# Reading an antibody interface on acyl carrier protein

Target, an acyl carrier protein from Actinomycetes: MTPQKARELAALSLEMVAPNIDTARVGWDADLREDLGLDSLDFLSFVEGLSDESGLRIEEDDYPELFTLNGCVAYLTRQA

Starting antibody Fv: VH: QVQLQESGPGLVAPSQSLSITCTVSGFSLSSYGVNWVRQPPGKGLEWLGMIVSDGTTRYNSALKSRLSISKDNSKSQVFLKMNSLHTDDTARYYCARGLGADKAYWGQGTTLTVSS VL: DIVLTQSPASLSASVGETVTITCRASGNILKYLAWYQQKQGKSPQLLVYSASYLEDGVPSRFSGSGSGTQYSLKINSLQPEDFGSYYCQHNLFLPRTFGGGTKLEIK

This is the structural model for those sequences.
């Protein structure tokens, strides 16, 4: 998908699990768990949202790239 | 460039309180979290707690009754307070960003000695 | 709380040898495990995150592996600069916890 669509999807998926986070002001290289406070269930729900909206099967070995919004964008963009 | 630097009193008497400041640069505390970790002399590392970007705190449950973490985003400072000090609290105290994550940054640490 | 048990607690090896350090978790940590190196008097430095991902700038002679409750750090072709202490750390649950450490001494 395009980088613009990947950014929109990543932001929407984060907002669905953490509605108090303003993705226009969050650090896109910040770690979702260590910096933004998602617990491990929140992170798994975030990944499930990314998988559902992108149609991609996301493997556990891919999770470390998905710890940041910018990592998600790179992942989604590469999966063209 | 991301940097963290701890500063504290060095020497404190038992039963008193500790206050250590972590001063950060190269990133915003409104966007990133900070962890506190200590290391007694010749011993291993112990996680004390963290404050995340929105100001939510998490504490090591064994120390929770004595710990308080706070921050001032405008001063780029994170504060660790610990009450009722024991000689066992003698350690090097670190602040760190990204603990266990891809880009981990640690301060150089500051030594606290608790002695009468 | 997750307890991480490192072994061995200390290790002596010669330059050029391959060594393996292990970290056993008291419960499944789903590869949420990091390895640090700490030189005497210095801050810990990240080597590996997420069990097997090498941090940028870390020599390729270091590698991490494992899943579930069992993890290891391998150092191939040991160099003089590799001596120091090594710690595993988990970040799946709160509190974050560290292993007891492994002191690596070069013969």

The site is mostly helical and strongly acidic. The heavy chain (HC) lies along target residues D29 to G37, while the light chain (LC) meets R33, E34, S40 and the stretch from D61 to F67. Antibody residues carry HC or LC and are numbered sequentially along each chain; unprefixed residues belong to the target.

All structures and outcomes here come from computer prediction, not experiment. Each design is built on and compared with the best so far, called the reference.

## Design 1: HC S31N, Y32L and V52I

Problem: After these substitutions, how well is the antibody predicted to bind?

Solution: Far less well, so the reference stays. Originally, HC S31 grazes the target, HC Y32 rests against D29, A30 and D35, and HC V52 against D35 and G37. The variant yields no reliable pose, leaving the cause unresolved.

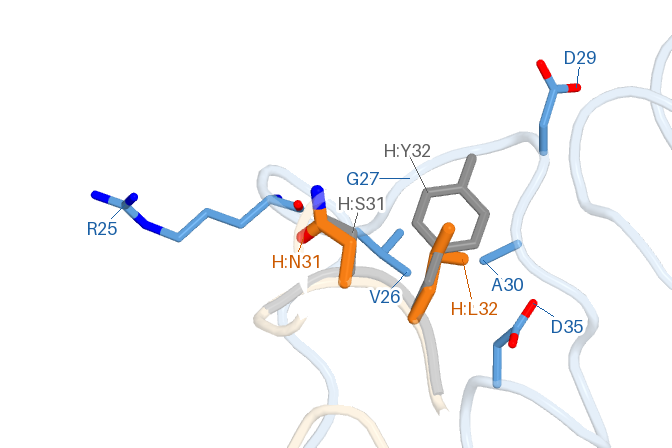
HC S31N and Y32L near D29, A30 and D35, with old side chains gray, new ones orange and target residues blue. The close-ups each come from a single predicted structure, whose polar contacts are dashed; the discussion ignores those that don't recur across predictions.

## Design 2: LC L92W

Problem: Is the antibody expected to attach better with LC L92W?

Solution: Yes, and this becomes the reference. The CDR-L3 position keeps its backbone hydrogen bond to S40, and tryptophan adds packing against S40 and L44. Its broad ring probably covers nonpolar surface that leucine cannot reach.

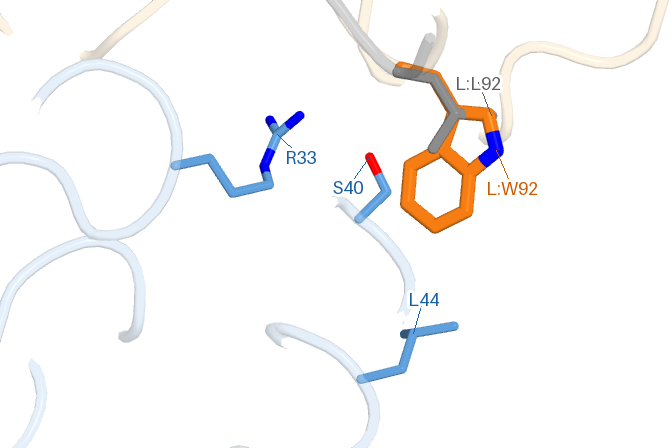
LC L92W with R33, S40 and L44.

## Design 3: HC M50P, HC S53D and LC Y53T

Problem: Identify the impact of these substitutions on predicted binding strength.

Solution: It falls sharply, and the reference stands. In the reference, HC M50 touches E34, HC S53 hydrogen-bonds to D35, and LC Y53 engages D61 and P64. No dependable pose emerges afterward. Proline may distort its strand, or aspartate may repel D35, but neither is tested alone.

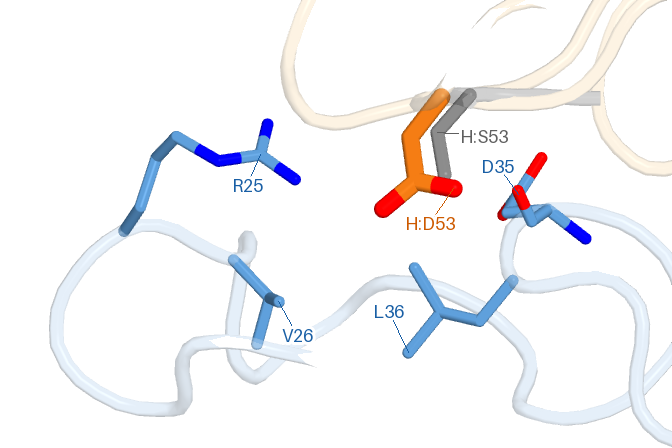
HC S53D with V26, D35 and L36.

## Design 4: LC Y32K, Y53R and W92L

Problem: Are these substitutions a predicted help, a hindrance or neither?

Solution: A major hindrance, so none is kept. They remove three aromatic rings: LC Y32 against R33 and F67, LC Y53 against P64, and LC W92 against S40 and L44. Lost packing is a plausible cause, though the variant cannot be placed with confidence.

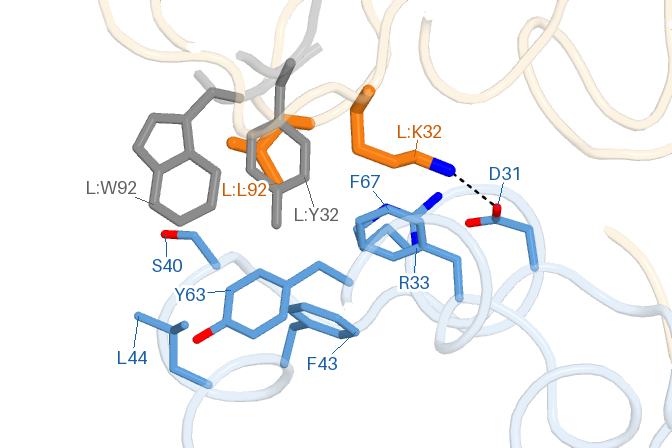
LC Y32K and W92L with R33, S40, L44 and F67.

## Design 5: LC Y32F

Problem: After LC Y32F, how well should the antibody bind?

Solution: Probably better, making this the new reference. Tyrosine in CDR-L1 contacts R33 and F67; phenylalanine keeps both and adds F43 and Y63. Without the hydroxyl, the ring seems to settle more fully among these aromatics. HC N35 also gains a hydrogen bond to E34.

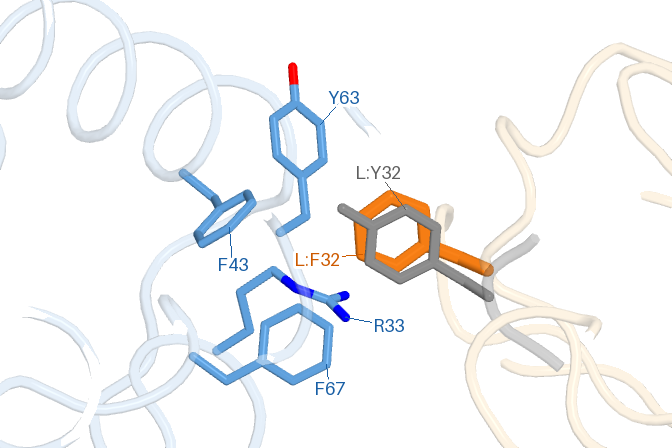
LC Y32F with R33, F43, Y63 and F67.

## Design 6: HC Y32H and LC L30I

Problem: Does this pair improve predicted attachment?

Solution: Yes, and both are carried forward. Histidine in CDR-H1 gives up tyrosine's contact with A30 but adds a hydrogen bond to D35. LC L30 only brushes E60, whereas isoleucine nestles against E60 and Y63. The HC L99 backbone also bonds to E34. Either substitution could account for the gain.

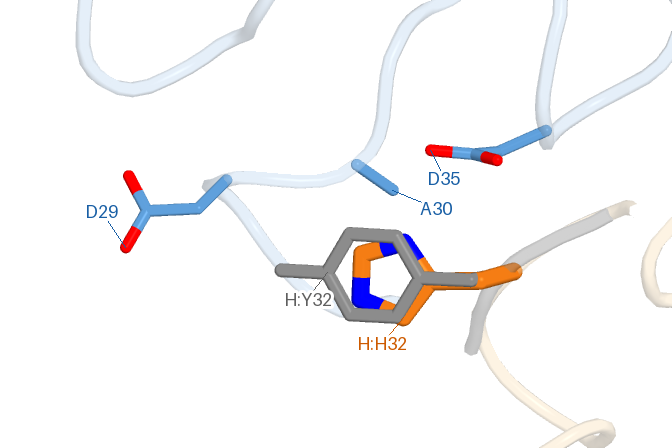
HC Y32H with D29, A30 and D35.

## Design 7: HC N35K and LC R96T

Problem: What happens to modelled binding strength with this pair?

Solution: It drops steeply, and the reference is unchanged. Lysine turns the HC N35 hydrogen bond with E34 into a salt bridge. Threonine, however, hardly reaches E34, abandoning the salt bridge of LC R96, and the HC L99 bond disappears. A positive charge from another position apparently cannot stand in for the arginine.

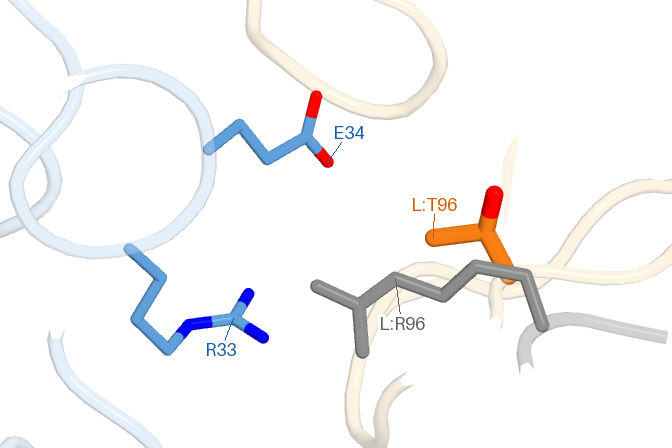
LC R96T with R33 and E34.

## Design 8: LC Y53F

Problem: What is the predicted verdict on LC Y53F: help, hindrance or neither?

Solution: Neither, really, so the reference keeps tyrosine. The CDR-L2 ring still lies against P64 but loses its hydrogen bond to the D61 backbone, and HC D102 comes near the like-charged D31. The hydroxyl appears to contribute little.

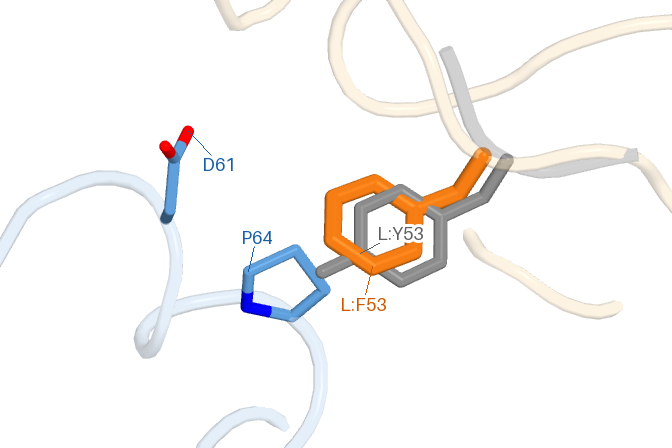
LC Y53F with D61 and P64.

## Design 9: LC F32Y

Problem: After LC F32Y, how well is the antibody expected to bind?

Solution: Less well, and phenylalanine stays. Tyrosine retains R33, Y63 and F67 but loses F43, although HC H32 picks up A30. This mirrors design 5 and suggests that a polar tip fits poorly in this aromatic patch.

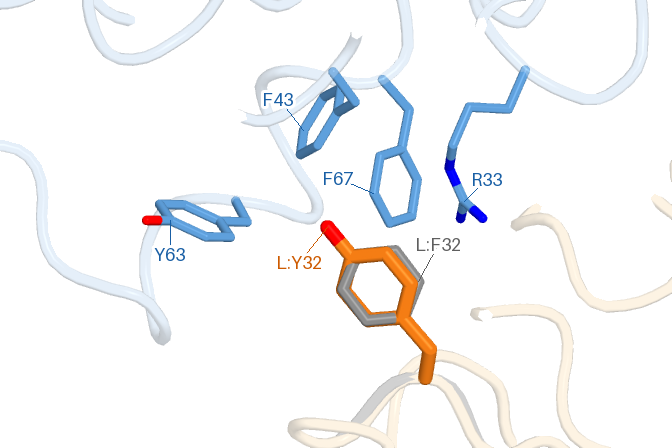
LC F32Y with R33, F43, Y63 and F67.

## Design 10: HC S53R

Problem: Is attachment predicted to improve with HC S53R?

Solution: No, it weakens, and the reference holds. The CDR-H2 backbone still bonds to D35, but serine's side-chain hydrogen bond gives way to packing against L36, and HC L99 loses its bond to E34. Arginine finds no salt bridge despite the acidic surroundings and may be too bulky here.

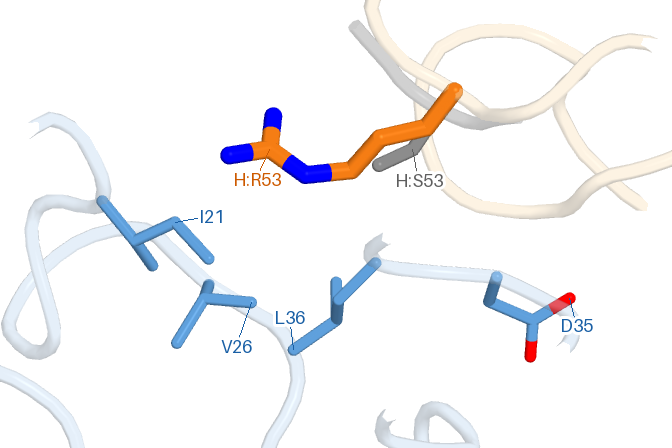
HC S53R with V26, D35 and L36.

## Design 11: HC N35K, S53A and A101S

Problem: Identify the effect of these substitutions on computed binding strength.

Solution: It increases, and all three enter the reference. In CDR-H3, HC A101 only skims D31 and E34, while serine hydrogen-bonds to D31 and sits against it. HC A53 keeps just the backbone bond to D35. HC K35 has no consistent target contact, where asparagine bonded to E34.

Nearby, HC V52 gains L36 and LC N91 bonds to E34, while HC L99 loses its bond and HC D102 approaches the like-charged D35. Credit cannot be divided, but the tolerance of HC K35 points toward LC R96T as the trouble in design 7.

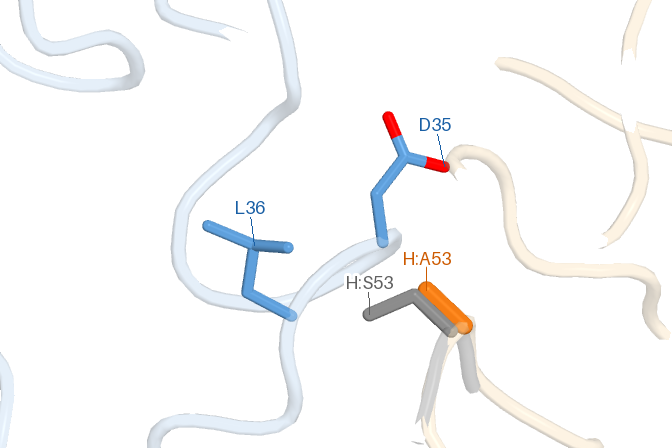
HC S53A with D35 and L36.

## Design 12: LC K31E and R96N

Problem: In the prediction, does this pair help, hinder or do neither?

Solution: It hinders severely and is dropped. LC K31 forms a salt bridge with D61, whereas glutamate puts two negative charges together. Asparagine scarcely reaches E34, breaking the LC R96 bridge, and the HC M50–E34 and LC F32–R33 contacts vanish. HC K35 now pairs with E34, but, as in design 7, that seems insufficient.

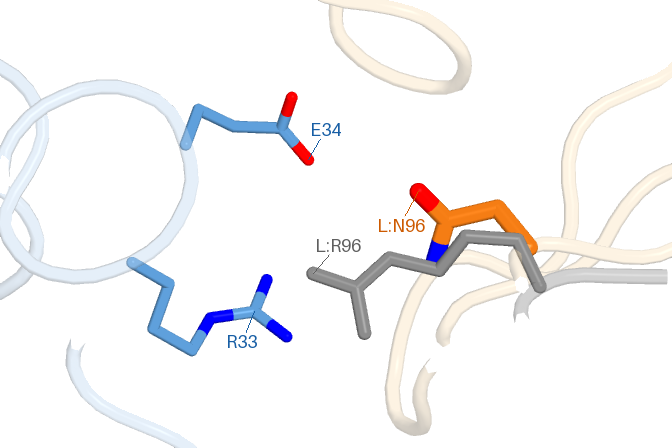
LC R96N with R33 and E34.

## Design 13: LC F32D

Problem: After LC F32D, how well should the antibody bind?

Solution: Probably less well, so the reference stays. Aspartate gains a salt bridge with R33 and still touches F67, but loses F43 and Y63. The LC W92 bond to S40 and the HC M50 contact with E34 also go. Aromatic packing seems worth more here than a charge pair.

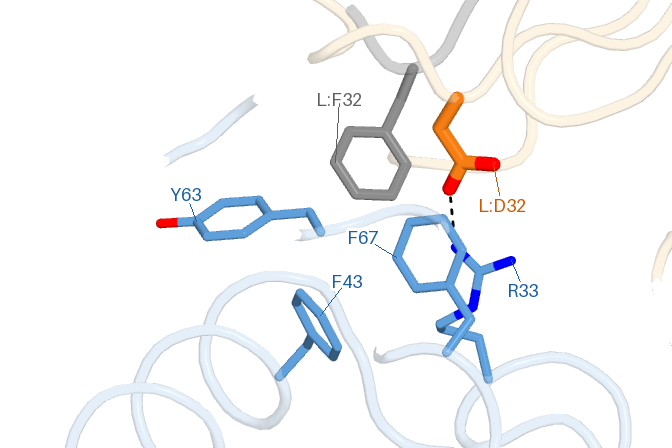
LC F32D with R33, F43, Y63 and F67.

## Design 14: HC S101I and LC W92L

Problem: Is the antibody expected to attach better with this pair?

Solution: No, far less well, and neither is kept. Isoleucine cannot make serine's hydrogen bond to D31 and touches E65 instead. Leucine holds S40 but loses L44, undoing the gain of design 2. LC N91 also loses its bond to E34. Both substitutions plausibly contribute.

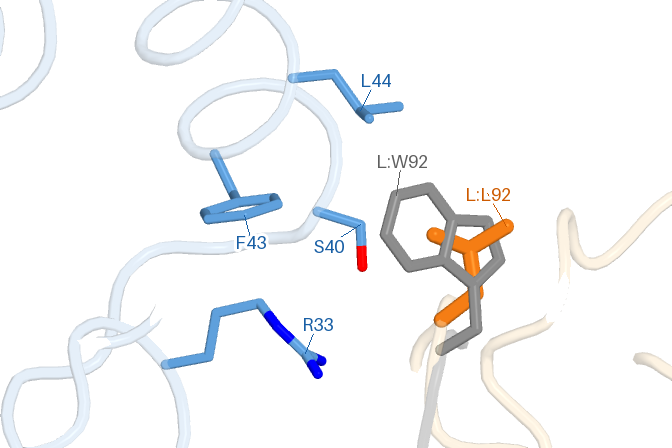
LC W92L with R33, S40, F43 and L44.

## Design 15: HC V52R

Problem: Identify the impact of HC V52R on predicted binding strength.

Solution: It decreases greatly, so valine remains. Valine fits against D35, L36 and G37. Arginine adds a hydrogen bond to the R33 backbone but loses L36, while HC M50 leaves E34 and HC R58 loses its bond to the G37 backbone. The long side chain probably disrupts the close fit of CDR-H2.

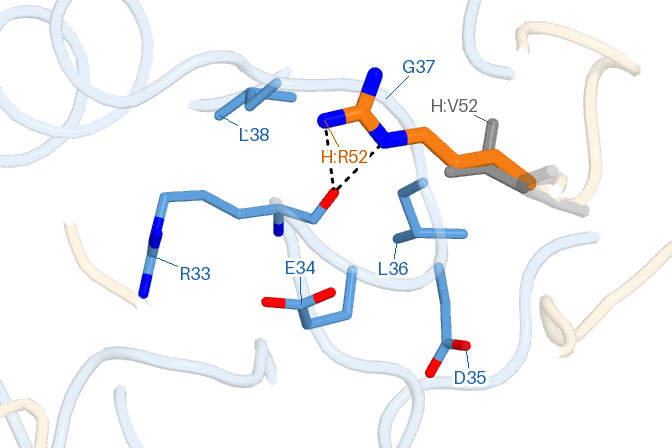
HC V52R with R33, D35, L36 and G37.

## Design 16: HC H32Y, LC Y53N and LC N91Y

Problem: Are these substitutions a modelled help, a hindrance or neither?

Solution: A hindrance, leaving the reference in place. HC Y32 keeps D35 and regains A30, but LC N53 only grazes P64, where tyrosine lay against it. LC Y91 preserves the backbone bond to R33 and loses asparagine's bond to E34, which HC M50 also leaves. These losses may outweigh the added contact.

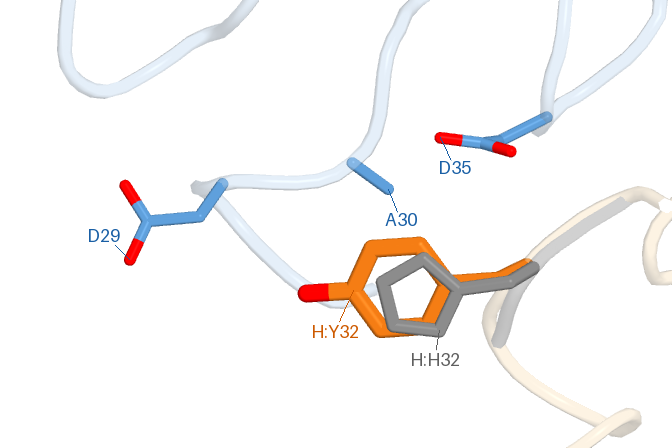
HC H32Y with D29, A30 and D35.

## Design 17: HC V52I, HC A53P and LC I30V

Problem: After these substitutions, how well is the antibody predicted to bind?

Solution: Far less well, so the reference stands. HC I52 retains only L36, losing D35 and G37. Proline, which has no backbone NH, loses the bond to D35 and rests on V26 and L36. LC V30 keeps E60 and adds Y63.

CDR-H1 gains contacts with V26, G27 and D29, but the HC G33–D35, HC R58–G37 and LC W92–S40 bonds break. This suggests a shifted pose, perhaps driven by the CDR-H2 substitutions.

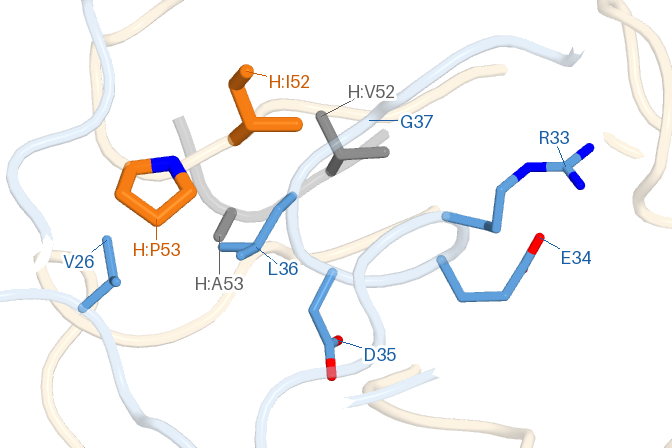
HC V52I and A53P with V26, D35, L36 and G37.

## The resulting antibody

Design 11 is the best overall and is predicted to bind far better than the start, with a confidently modelled interface. It carries HC Y32H, N35K, S53A and A101S, with LC L30I, Y32F and L92W.

Final sequence: VH: QVQLQESGPGLVAPSQSLSITCTVSGFSLSSHGVKWVRQPPGKGLEWLGMIVADGTTRYNSALKSRLSISKDNSKSQVFLKMNSLHTDDTARYYCARGLGSDKAYWGQGTTLTVSS VL: DIVLTQSPASLSASVGETVTITCRASGNIIKFLAWYQQKQGKSPQLLVYSASYLEDGVPSRFSGSGSGTQYSLKINSLQPEDFGSYYCQHNWFLPRTFGGGTKLEIK

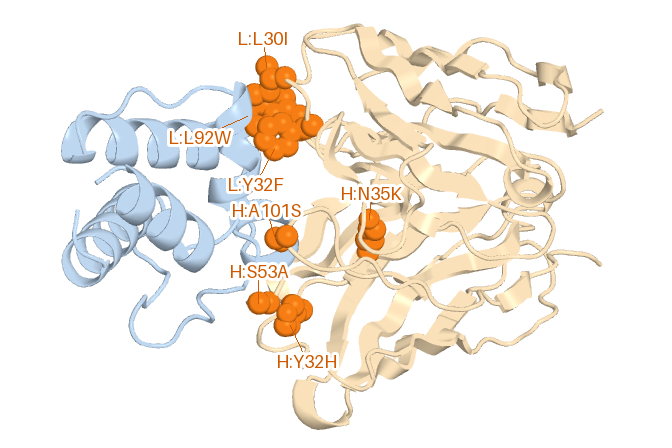
The final complex, with the target pale blue, the antibody pale orange and side chains that differ from the start as orange spheres.

## What this target wants

The predictions favor nonpolar rings on the light chain: phenylalanine at LC 32 against R33, F43, Y63 and F67, and tryptophan at LC 92 reaching L44. Single substitutions support both. Either tyrosine or phenylalanine serves at LC 53 against P64.

Along D35 to G37, they favor a compact CDR-H2, with valine at HC 52 and a small residue at HC 53 that keeps the backbone bond to D35. HC H32, G33 and R58 complete this contact.

The acidic residues appear to want well-placed partners: LC R96 and N91 for E34, LC K31 for D61, and HC S101 for D31. That evidence is less direct, because these positions change only in combinations.

The predictions disfavor a hydroxyl or charge at LC 32, arginine at HC 52 or 53, and the combinations that put proline in the heavy chain or remove LC R96. Positive charge alone is not enough on this acidic surface, and a new salt bridge does not appear to repay the loss of established contacts.